# Mutational analysis of an antibody Fv designed against a Treponema primitia DNA polymerase beta domain protein

The target, a DNA polymerase beta domain protein region from Treponema primitia, had the sequence: MKINFDKDIQLIKETILNNIDAKSIYLFGSYAYGKPNEDSDIDIYTVLPDKYKNTTEIYAKIIRELSDKNIFFIDLLLVNENIFNSRKNDYILENTIYNKGKIIYES

The starting Fv was: VH: EVQLVQSGAEVKKPGSSVKVSCKASGYGSTFKKPHWVRQAPGQSLEWIGYIYNEFGITDYNQKFKNRATLTVDNPTNTAYMELSSLRSEDTAFYYCVNQPNALYYWGQGTLVTVSS VL: DIQLTQSPSTLSASVGDRVTITCRASESSGLIVVNPETWFQQKPGKAPKLLMYAASYRASGVPSRFSGSGSGTEFTLTISSLQPDDFATYYCQQNHGFRLSFGQGTKVEVK

A model of the two together, with the target as the first chain:
Amino acid sequence: MKINFDKDIQLIKETILNNIDAKSIYLFGSYAYGKPNEDSDIDIYTVLPDKYKNTTEIYAKIIRELSDKNIFFIDLLLVNENIFNSRKNDYILENTIYNKGKIIYES
Amino acid sequence: EVQLVQSGAEVKKPGSSVKVSCKASGYGSTFKKPHWVRQAPGQSLEWIGYIYNEFGITDYNQKFKNRATLTVDNPTNTAYMELSSLRSEDTAFYYCVNQPNALYYWGQGTLVTVSS
Amino acid sequence: DIQLTQSPSTLSASVGDRVTITCRASESSGLIVVNPETWFQQKPGKAPKLLMYAASYRASGVPSRFSGSGSGTEFTLTISSLQPDDFATYYCQQNHGFRLSFGQGTKVEVK
Repeated sequence: MKINFDKDIQLIKETILNNIDAKSIYLFGSYAYGKPNEDSDIDIYTVLPDKYKNTTEIYAKIIRELSDKNIFFIDLLLVNENIFNSRKNDYILENTIYNKGKIIYES
Repeated sequence: EVQLVQSGAEVKKPGSSVKVSCKASGYGSTFKKPHWVRQAPGQSLEWIGYIYNEFGITDYNQKFKNRATLTVDNPTNTAYMELSSLRSEDTAFYYCVNQPNALYYWGQGTLVTVSS
Repeated sequence: DIQLTQSPSTLSASVGDRVTITCRASESSGLIVVNPETWFQQKPGKAPKLLMYAASYRASGVPSRFSGSGSGTEFTLTISSLQPDDFATYYCQQNHGFRLSFGQGTKVEVK
């Protein structure tokens, strides 16, 4: 699972960007600032333009495409830029992502 | 198969505290994002909060923010929910729910009864 | 904060009926649903059990008569031909930034 981490991150980034117009993509969790192990998920927070109102089908398509590429253990979040910006100073999760997360894509 | 086994039923007086445990066992059972959910008898499910184990980050339903405390003891692979200042309306089944990914694994539930 | 409203709250049906349960999310903050819609089944005296995840995927061991679909703030659970084992309460759920919201439940009863 962990052997090809850099390759897996590139595949995740490409798969997201092929399916949705992202403003930024953050890696967070143990792979960004912790000690990952064989059971660790890859934690991804994707910031989207506010025009997106419903991402359910796109989310499911991304997860399916990653599964076809043998990437099964991913925690994917898709969040509007307006919401991310309103939370990044006050909410523990978004604050941690903003201050400690690793930007893997920025438009 | 992942199994979540919770501590036994408890009877508490108003104003006291309760600490419910949830031990995970089986292959692939490490806690990542344990949630706690309660259900008063005959009522709907109510989310209490979660702990993101790797970060030590907790987040709570506003209703419980000053009364609930969620922790994980990694050596024993056990999640805990402590609820303080108990009231009669806190009588409910309390469930631990582990969410490693898009899947949800539920404990069997712990009945906490608050009565004088 | 997202509120989920299920309809109907109670549904009387016979074995063999097609049953549809609808869940509607009140999106007041502009928050995009982060994780897909989830359905749980609960029988009296038992913990809820994962039924459907990612809108349309069945959990392990769930019969093919269960299907789900979703569009925007509205998603459905369908049982194509109700069986005796399917009389239960069904809950929809959404995950938005690891905060969970549950519908109030739909009880499916005999007749």

Heavy- and light-chain residues are prefixed H: and L:, and target residues are unprefixed. Numbering is sequential along each chain and follows no antibody scheme.

The site combined acidic residues (D41, D43, D75), hydrophobic residues (F28, L77, L93) and a helix bearing T56 and Y59. Initially, H:K32 and H:K33 paired with the acids, L:F98 lay against the leucines, and CDR-L1 met the helix. All structures and binding effects described here were predicted, not measured. Each variant was built on, and compared with, the best design so far, termed the incumbent.

## 1. L:I32L

In CDR-L1, L:I32 only grazed Y52, K53, L78 and N80. Its mutation to leucine yielded a binder predicted to grip about as firmly as the incumbent. Leucine settled against I83, apparently an equivalent use of a similar hydrophobic side chain, and the starting design stayed.

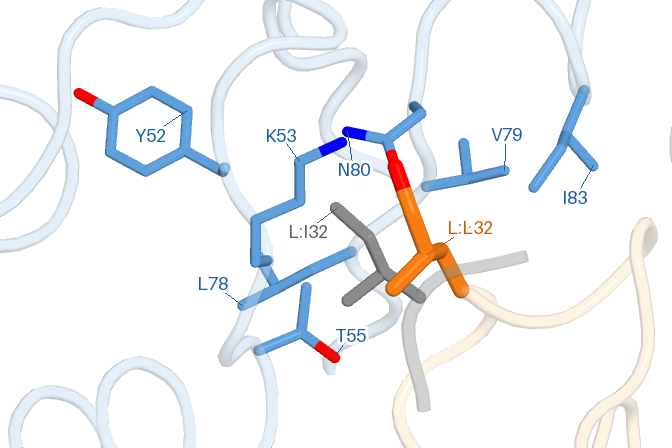
L:I32L near L78, N80 and I83, with the old side chain gray, the new one orange and target residues blue. These views use one predicted model apiece and draw its polar contacts as dashes; the text goes by what most predictions agree on, which may be fewer bonds.

## 2. H:G28R and H:A102N

Neither H:G28 (CDR-H1) nor H:A102 (CDR-H3) had a consistent target contact. In a word, the prediction for this pair was better, and it became the incumbent. Arginine formed a salt bridge with D41, hydrogen-bonded to the E38 and D39 backbones, and rested on D39 and F73. Asparagine hydrogen-bonded to Y59. A long cation plausibly suited this acidic loop, although either mutation could have supplied the gain.

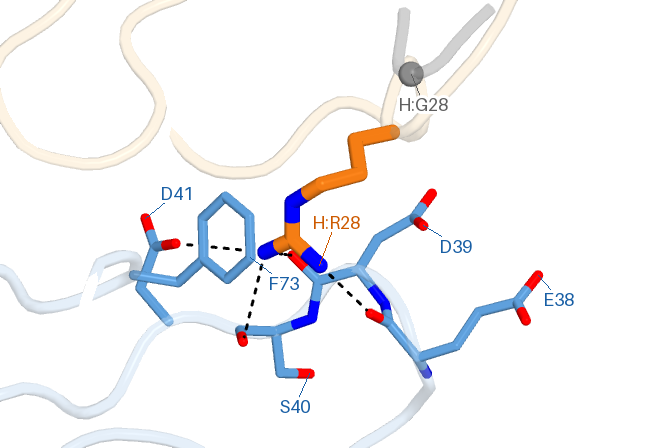
H:G28R with E38, D39, D41 and F73.

## 3. H:Y52L and H:F55N

In CDR-H2, H:Y52 contacted F28 and hydrogen-bonded to D43, while H:F55 covered G29 and Y33. Once both were mutated, the binder was expected to hold about as tightly as the incumbent, which remained. Leucine merely brushed L93, and asparagine Y33. New hydrogen bonds to the S30 and N80 backbones, from H:E54 and L:L31, may have offset the lost aromatic contacts.

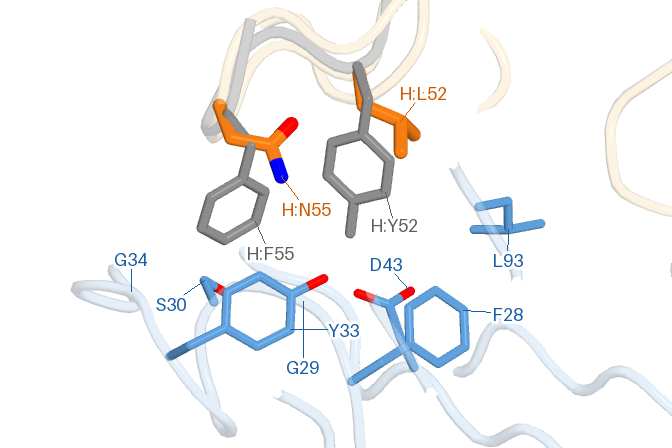
H:Y52L and H:F55N with F28, Y33, D43 and L93.

## 4. H:N101A

In CDR-H3, H:N101 hydrogen-bonded to D41 through its main chain and to the F72 backbone through its side chain. Alanine yielded a binder with a firmer predicted grip and was adopted. The D41 bond survived, the F72 bond disappeared, and L:Y57 gained contacts with I63 and R64. The smaller residue may have let the Fv settle differently, since the local contacts alone did not explain the gain.

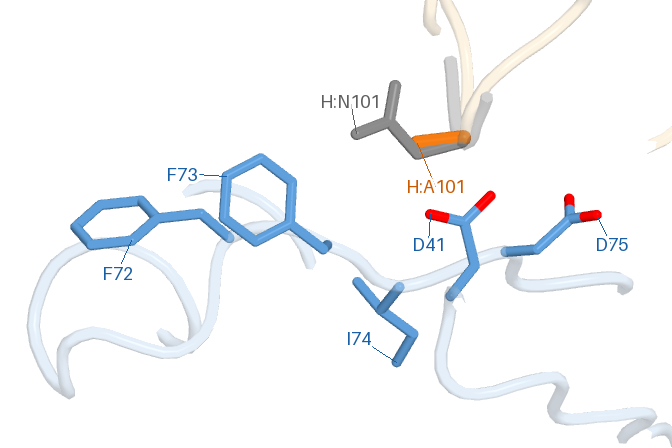
H:N101A with D41, F72 and F73.

## 5. L:R99K

L:R99, in CDR-L3, made only glancing contact with Y91. The computed effect of lysine was, in short, neutral, and arginine was kept. Lysine found no lasting partner, suggesting that the choice of cation mattered little at this peripheral position.

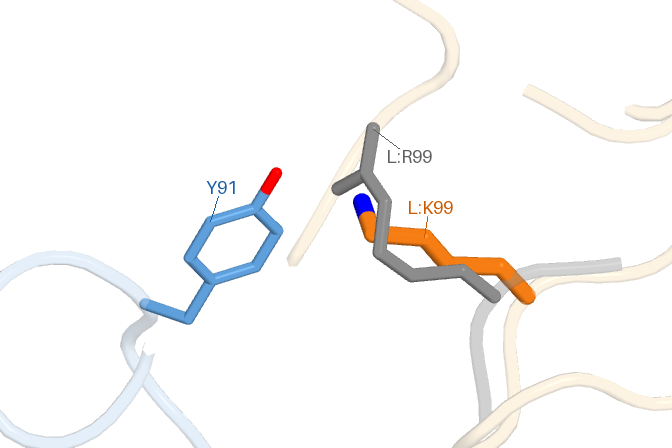
L:R99K beside Y91.

## 6. H:F55I and L:A55T

H:F55 lay against G29 and Y33, and L:A55 (CDR-L2) skimmed T56 and A60. With both mutations made, the binder was predicted to grip more tightly and replaced the incumbent. Isoleucine preserved the G29 and Y33 contacts, which evidently needed no ring, while threonine lightly touched T56. CDR-L1 gained packing against V79 and R87 and a backbone hydrogen bond with L78. That adjustment may have helped, but neither mutation was tested alone.

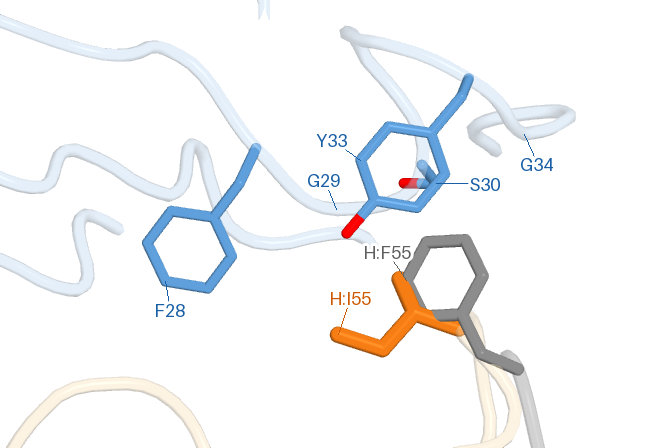
H:F55I with G29 and Y33.

## 7. H:Y50S and L:G30A

H:Y50 (CDR-H2) was in marginal contact with L93, as was L:G30 (CDR-L1) with Y52, K53, T55 and N80. The pair yielded a binder modelled to grip less firmly and was discarded. Serine lost touch with the target, alanine only grazed K53, N54 and T55, and the H:K33 salt bridge to D41 broke. The tyrosine may have supported neighbouring binder residues, or the glycine may have provided useful flexibility.

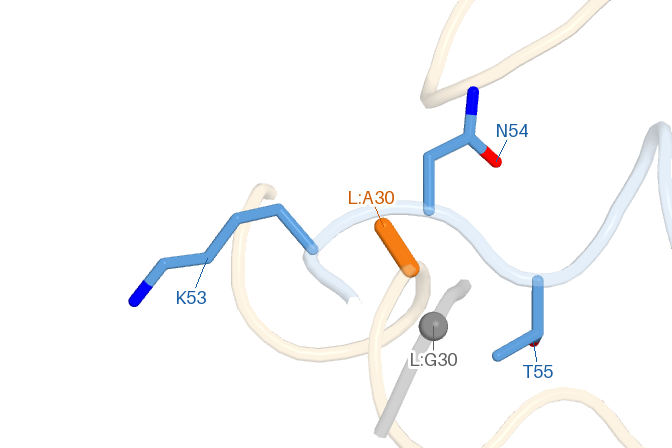
L:G30A near K53, N54 and T55.

## 8. H:Q99R and L:Y57F

H:Q99 (CDR-H3) scarcely reached D41 and D75, whereas L:Y57 (CDR-L2) leaned on R64 and hydrogen-bonded to the A60 backbone. The one-word verdict of the prediction was better, and both mutations were carried forward. Arginine formed a salt bridge with D75, phenylalanine spread across A60, I63 and R64, and H:K33 gained a salt bridge to D43. Charge pairing and nonpolar helix packing were both plausible contributors.

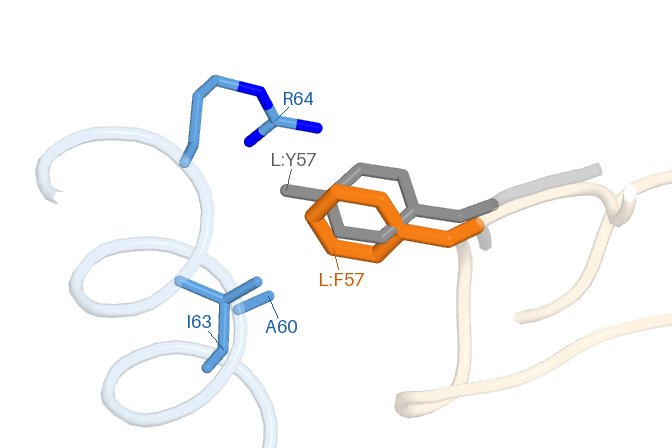
L:Y57F with A60, I63 and R64.

## 9. H:R28W and H:E54M

H:R28 hydrogen-bonded to the E38 and D39 backbones and rested on D39 and F73. H:E54 (CDR-H2) contacted G34 and hydrogen-bonded to S30 and the K35 backbone. Once both were replaced, the predicted grip was looser, and the incumbent stood. Tryptophan retained only the packing against D39, while methionine hardly reached S30 and K35. Hydrophobic bulk seemed a poor substitute for hydrogen bonding on this polar surface.

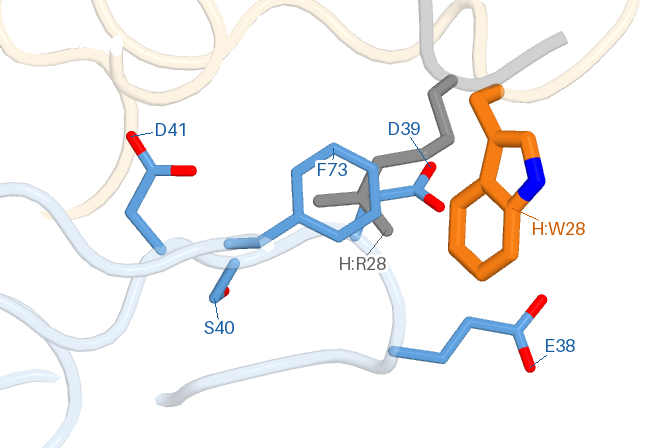
H:R28W with E38, D39 and F73.

## 10. H:T58N and L:V33D

H:T58 (CDR-H2) brushed I92, and L:V33 (CDR-L1) sat against I83. These mutations yielded a binder expected to hold about as firmly as the incumbent and were not retained. Asparagine remained marginal, while aspartate kept the I83 contact and added a salt bridge to R87. The cost of stripping water from a carboxylate may have cancelled that attraction.

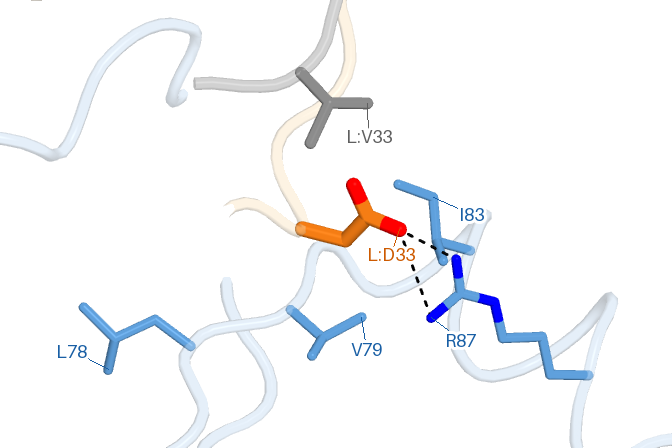
L:V33D near I83 and R87, with the old binder superposed on the new pose.

## 11. H:T30S

In CDR-H1, H:T30 lay against D39 and hydrogen-bonded to it through both backbone and side chain. Serine was best summed up as neutral in the prediction and was not adopted. It reproduced these contacts, suggesting that the threonine methyl group was dispensable.

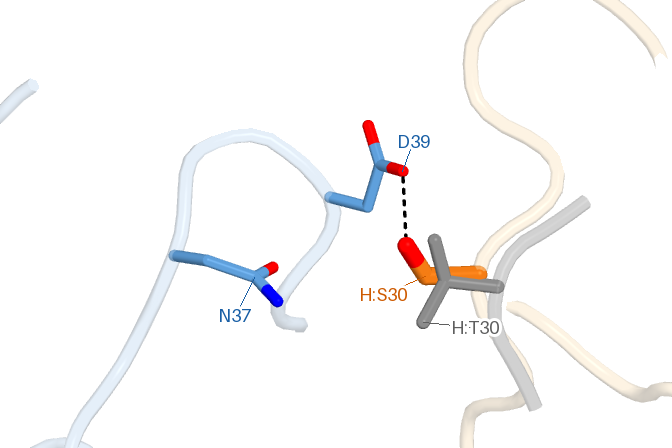
H:T30S with N37 and D39.

## 12. H:R28K and L:F98E

H:R28 engaged E38, D39 and F73, while L:F98 (CDR-L3) nestled among F28, D75, L77 and L93. After both mutations, the binder was predicted to grip far more loosely and was rejected. Lysine formed a salt bridge with E38 but lost the backbone hydrogen bonds. Glutamate gave up the ring's packing and brought negative charge close to D75. Lost hydrophobic burial and repulsion probably both hurt, although the lysine's share was unresolved.

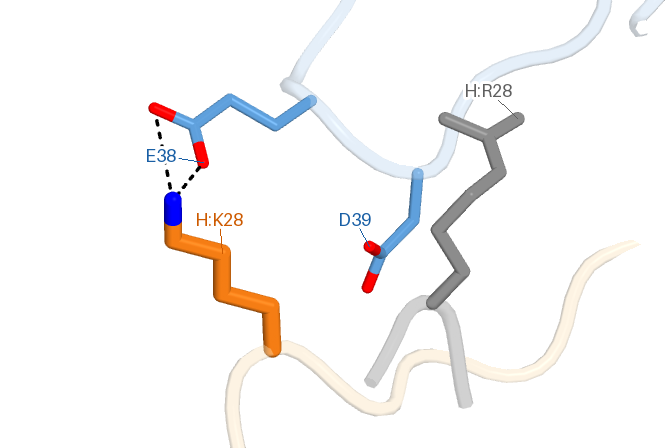
H:R28K near E38 and D39, with the old binder superposed on the new pose.

## 13. H:T30G

Glycine removed the side chain with which H:T30 helped to hold D39. This yielded a binder with about the same computed grip, so threonine stayed. No stable target contact remained at this position, implying that the D39 hydrogen bonds brought little net benefit, perhaps because water could replace them.

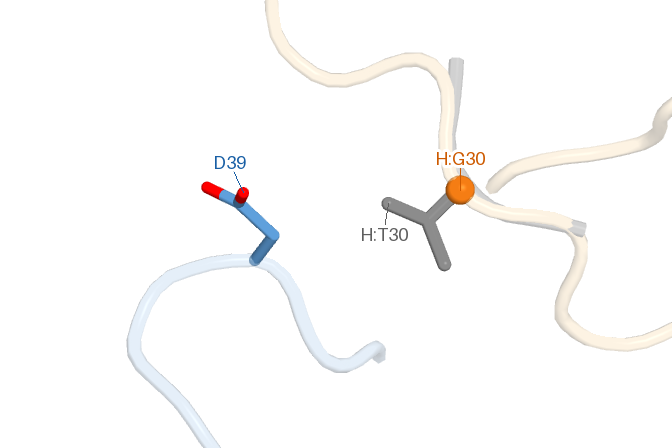
H:T30G beside D39.

## 14. L:F57W and L:F98V

L:F57 covered A60, I63 and R64, and L:F98 contacted F28, D75, L77 and L93. Put briefly, the predicted result was far worse, and both phenylalanines were kept. Tryptophan held only R64, and valine only L93. Both replacements were hydrophobic, so side-chain size and shape probably mattered. As in variant 12, a large loss accompanied removal of L:F98, though neither variant isolated it.

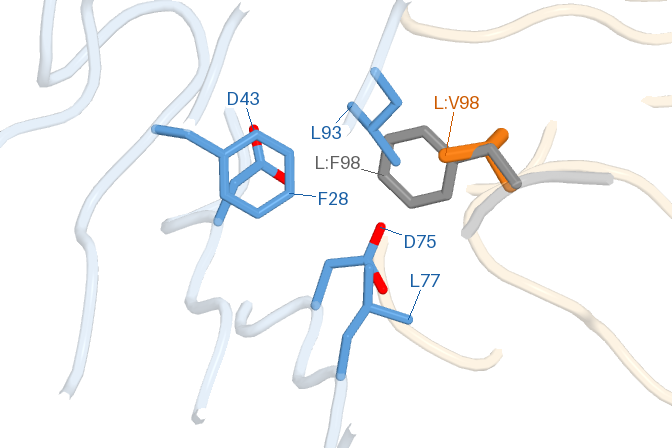
L:F98V with F28, D75, L77 and L93.

## 15. H:Y52R

H:Y52 now lay against G29 and D43 and hydrogen-bonded to S30 and D43. With arginine in place, the binder was expected to grip more loosely, and tyrosine was retained. Arginine formed salt bridges with D43 and D75, but H:K33 lost its own to D43, and H:E54 lost contacts with G34 and K35. Because leucine had been tolerated in variant 3, competition with H:K33 seemed a likelier cause than loss of the ring alone.

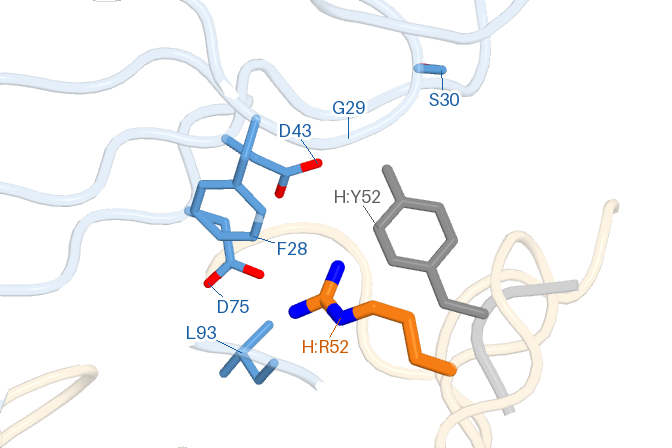
H:Y52R with G29, S30, D43 and D75.

## 16. L:S56F

In CDR-L2, L:S56 only just reached A60. Phenylalanine yielded a binder predicted to grip more firmly, which became the incumbent. The ring lay across T56, E57 and A60, while L:S71 and the L:G72 backbone gained hydrogen bonds to N54 and T56, respectively. Fuller coverage of the helix probably explained the improvement.

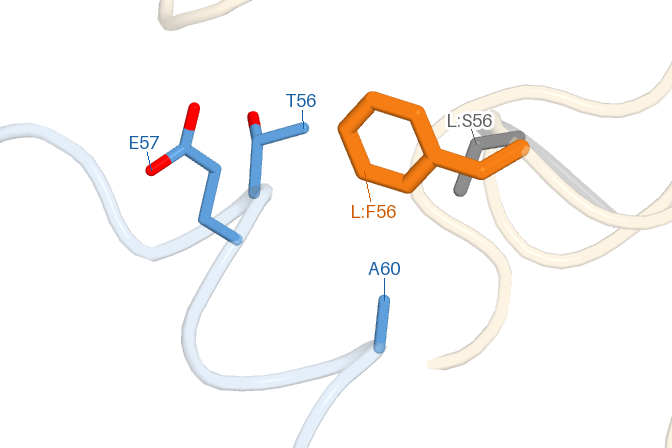
L:S56F with T56, E57 and A60.

## 17. H:Y50N and L:G97D

H:Y50 grazed L93, and L:G97 (CDR-L3) skirted L77, R87, L93 and E94. In a word, the modelled outcome was worse, and the variant was dropped. Asparagine made no persistent contact. Aspartate met L93 and paired with R87, but also approached the like charge of E94. That repulsion, or the loss of H:Y50 as in variant 7, may have been responsible.

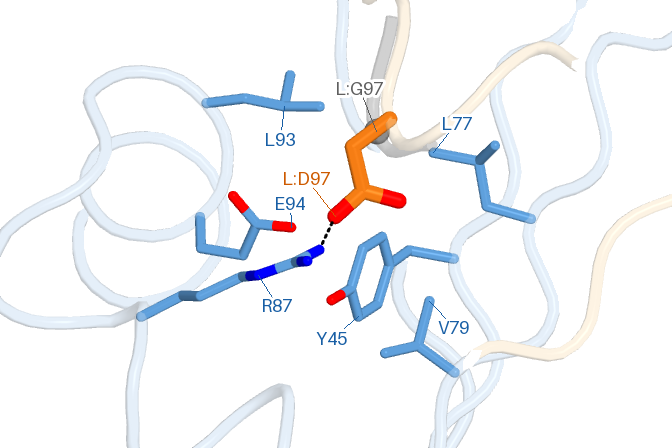
L:G97D with R87, L93 and E94.

## 18. L:G30Q

L:G30 had no regular target partner in the incumbent. Once glutamine was introduced, the predicted grip was about as tight, and glycine stayed. Glutamine likewise engaged nothing, presumably remaining in solvent.

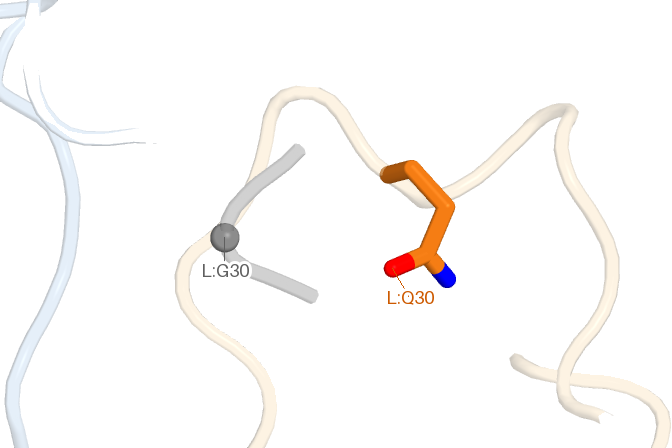
L:G30Q, with the old binder superposed on the new pose and no target residue near enough to draw.

## The final design and the preferences of the target

Variant 16 was the best design overall: VH: EVQLVQSGAEVKKPGSSVKVSCKASGYRSTFKKPHWVRQAPGQSLEWIGYIYNEIGITDYNQKFKNRATLTVDNPTNTAYMELSSLRSEDTAFYYCVNRPANLYYWGQGTLVTVSS VL: DIQLTQSPSTLSASVGDRVTITCRASESSGLIVVNPETWFQQKPGKAPKLLMYATFFRASGVPSRFSGSGSGTEFTLTISSLQPDDFATYYCQQNHGFRLSFGQGTKVEVK

It carried H:G28R, H:F55I, H:Q99R, H:N101A, H:A102N, L:A55T, L:S56F and L:Y57F. Its predicted binding was far better than that of the starting design, and its interface was modelled with confidence.

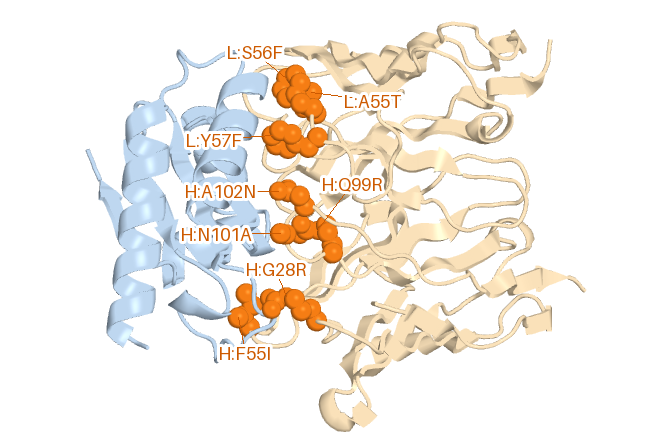
The final complex, with the target pale blue, the binder pale orange and side chains that differ from the start as orange spheres.

Against the acidic surface, the predictions favored well-placed cations: H:K33 at D41, D43 and D75, H:R99 at D75, and H:R28 along E38 and D39. Around S30, the best design kept hydrogen-bonding side chains at H:Y52 and H:E54, with nonpolar H:I55 against G29 and Y33. A small residue was favored at H:A101, beside the polar H:N102 that met Y59.

On the light chain, the predictions favored phenylalanines: L:F98 against F28, L77 and L93, and L:F56 and L:F57 along the helix around A60. Of the retained mutations, only H:N101A and L:S56F were tested singly.

The predictions disfavored a further cation in place of H:Y52. With less certainty, because the mutations were paired, they also argued against replacing L:F98, enlarging L:F57, shrinking H:Y50, placing acids near D75 or E94, and exchanging H:R28 and H:E54 for hydrophobic residues. A new salt bridge was no guarantee of tighter predicted binding, particularly where it displaced an existing one or brought like charges together.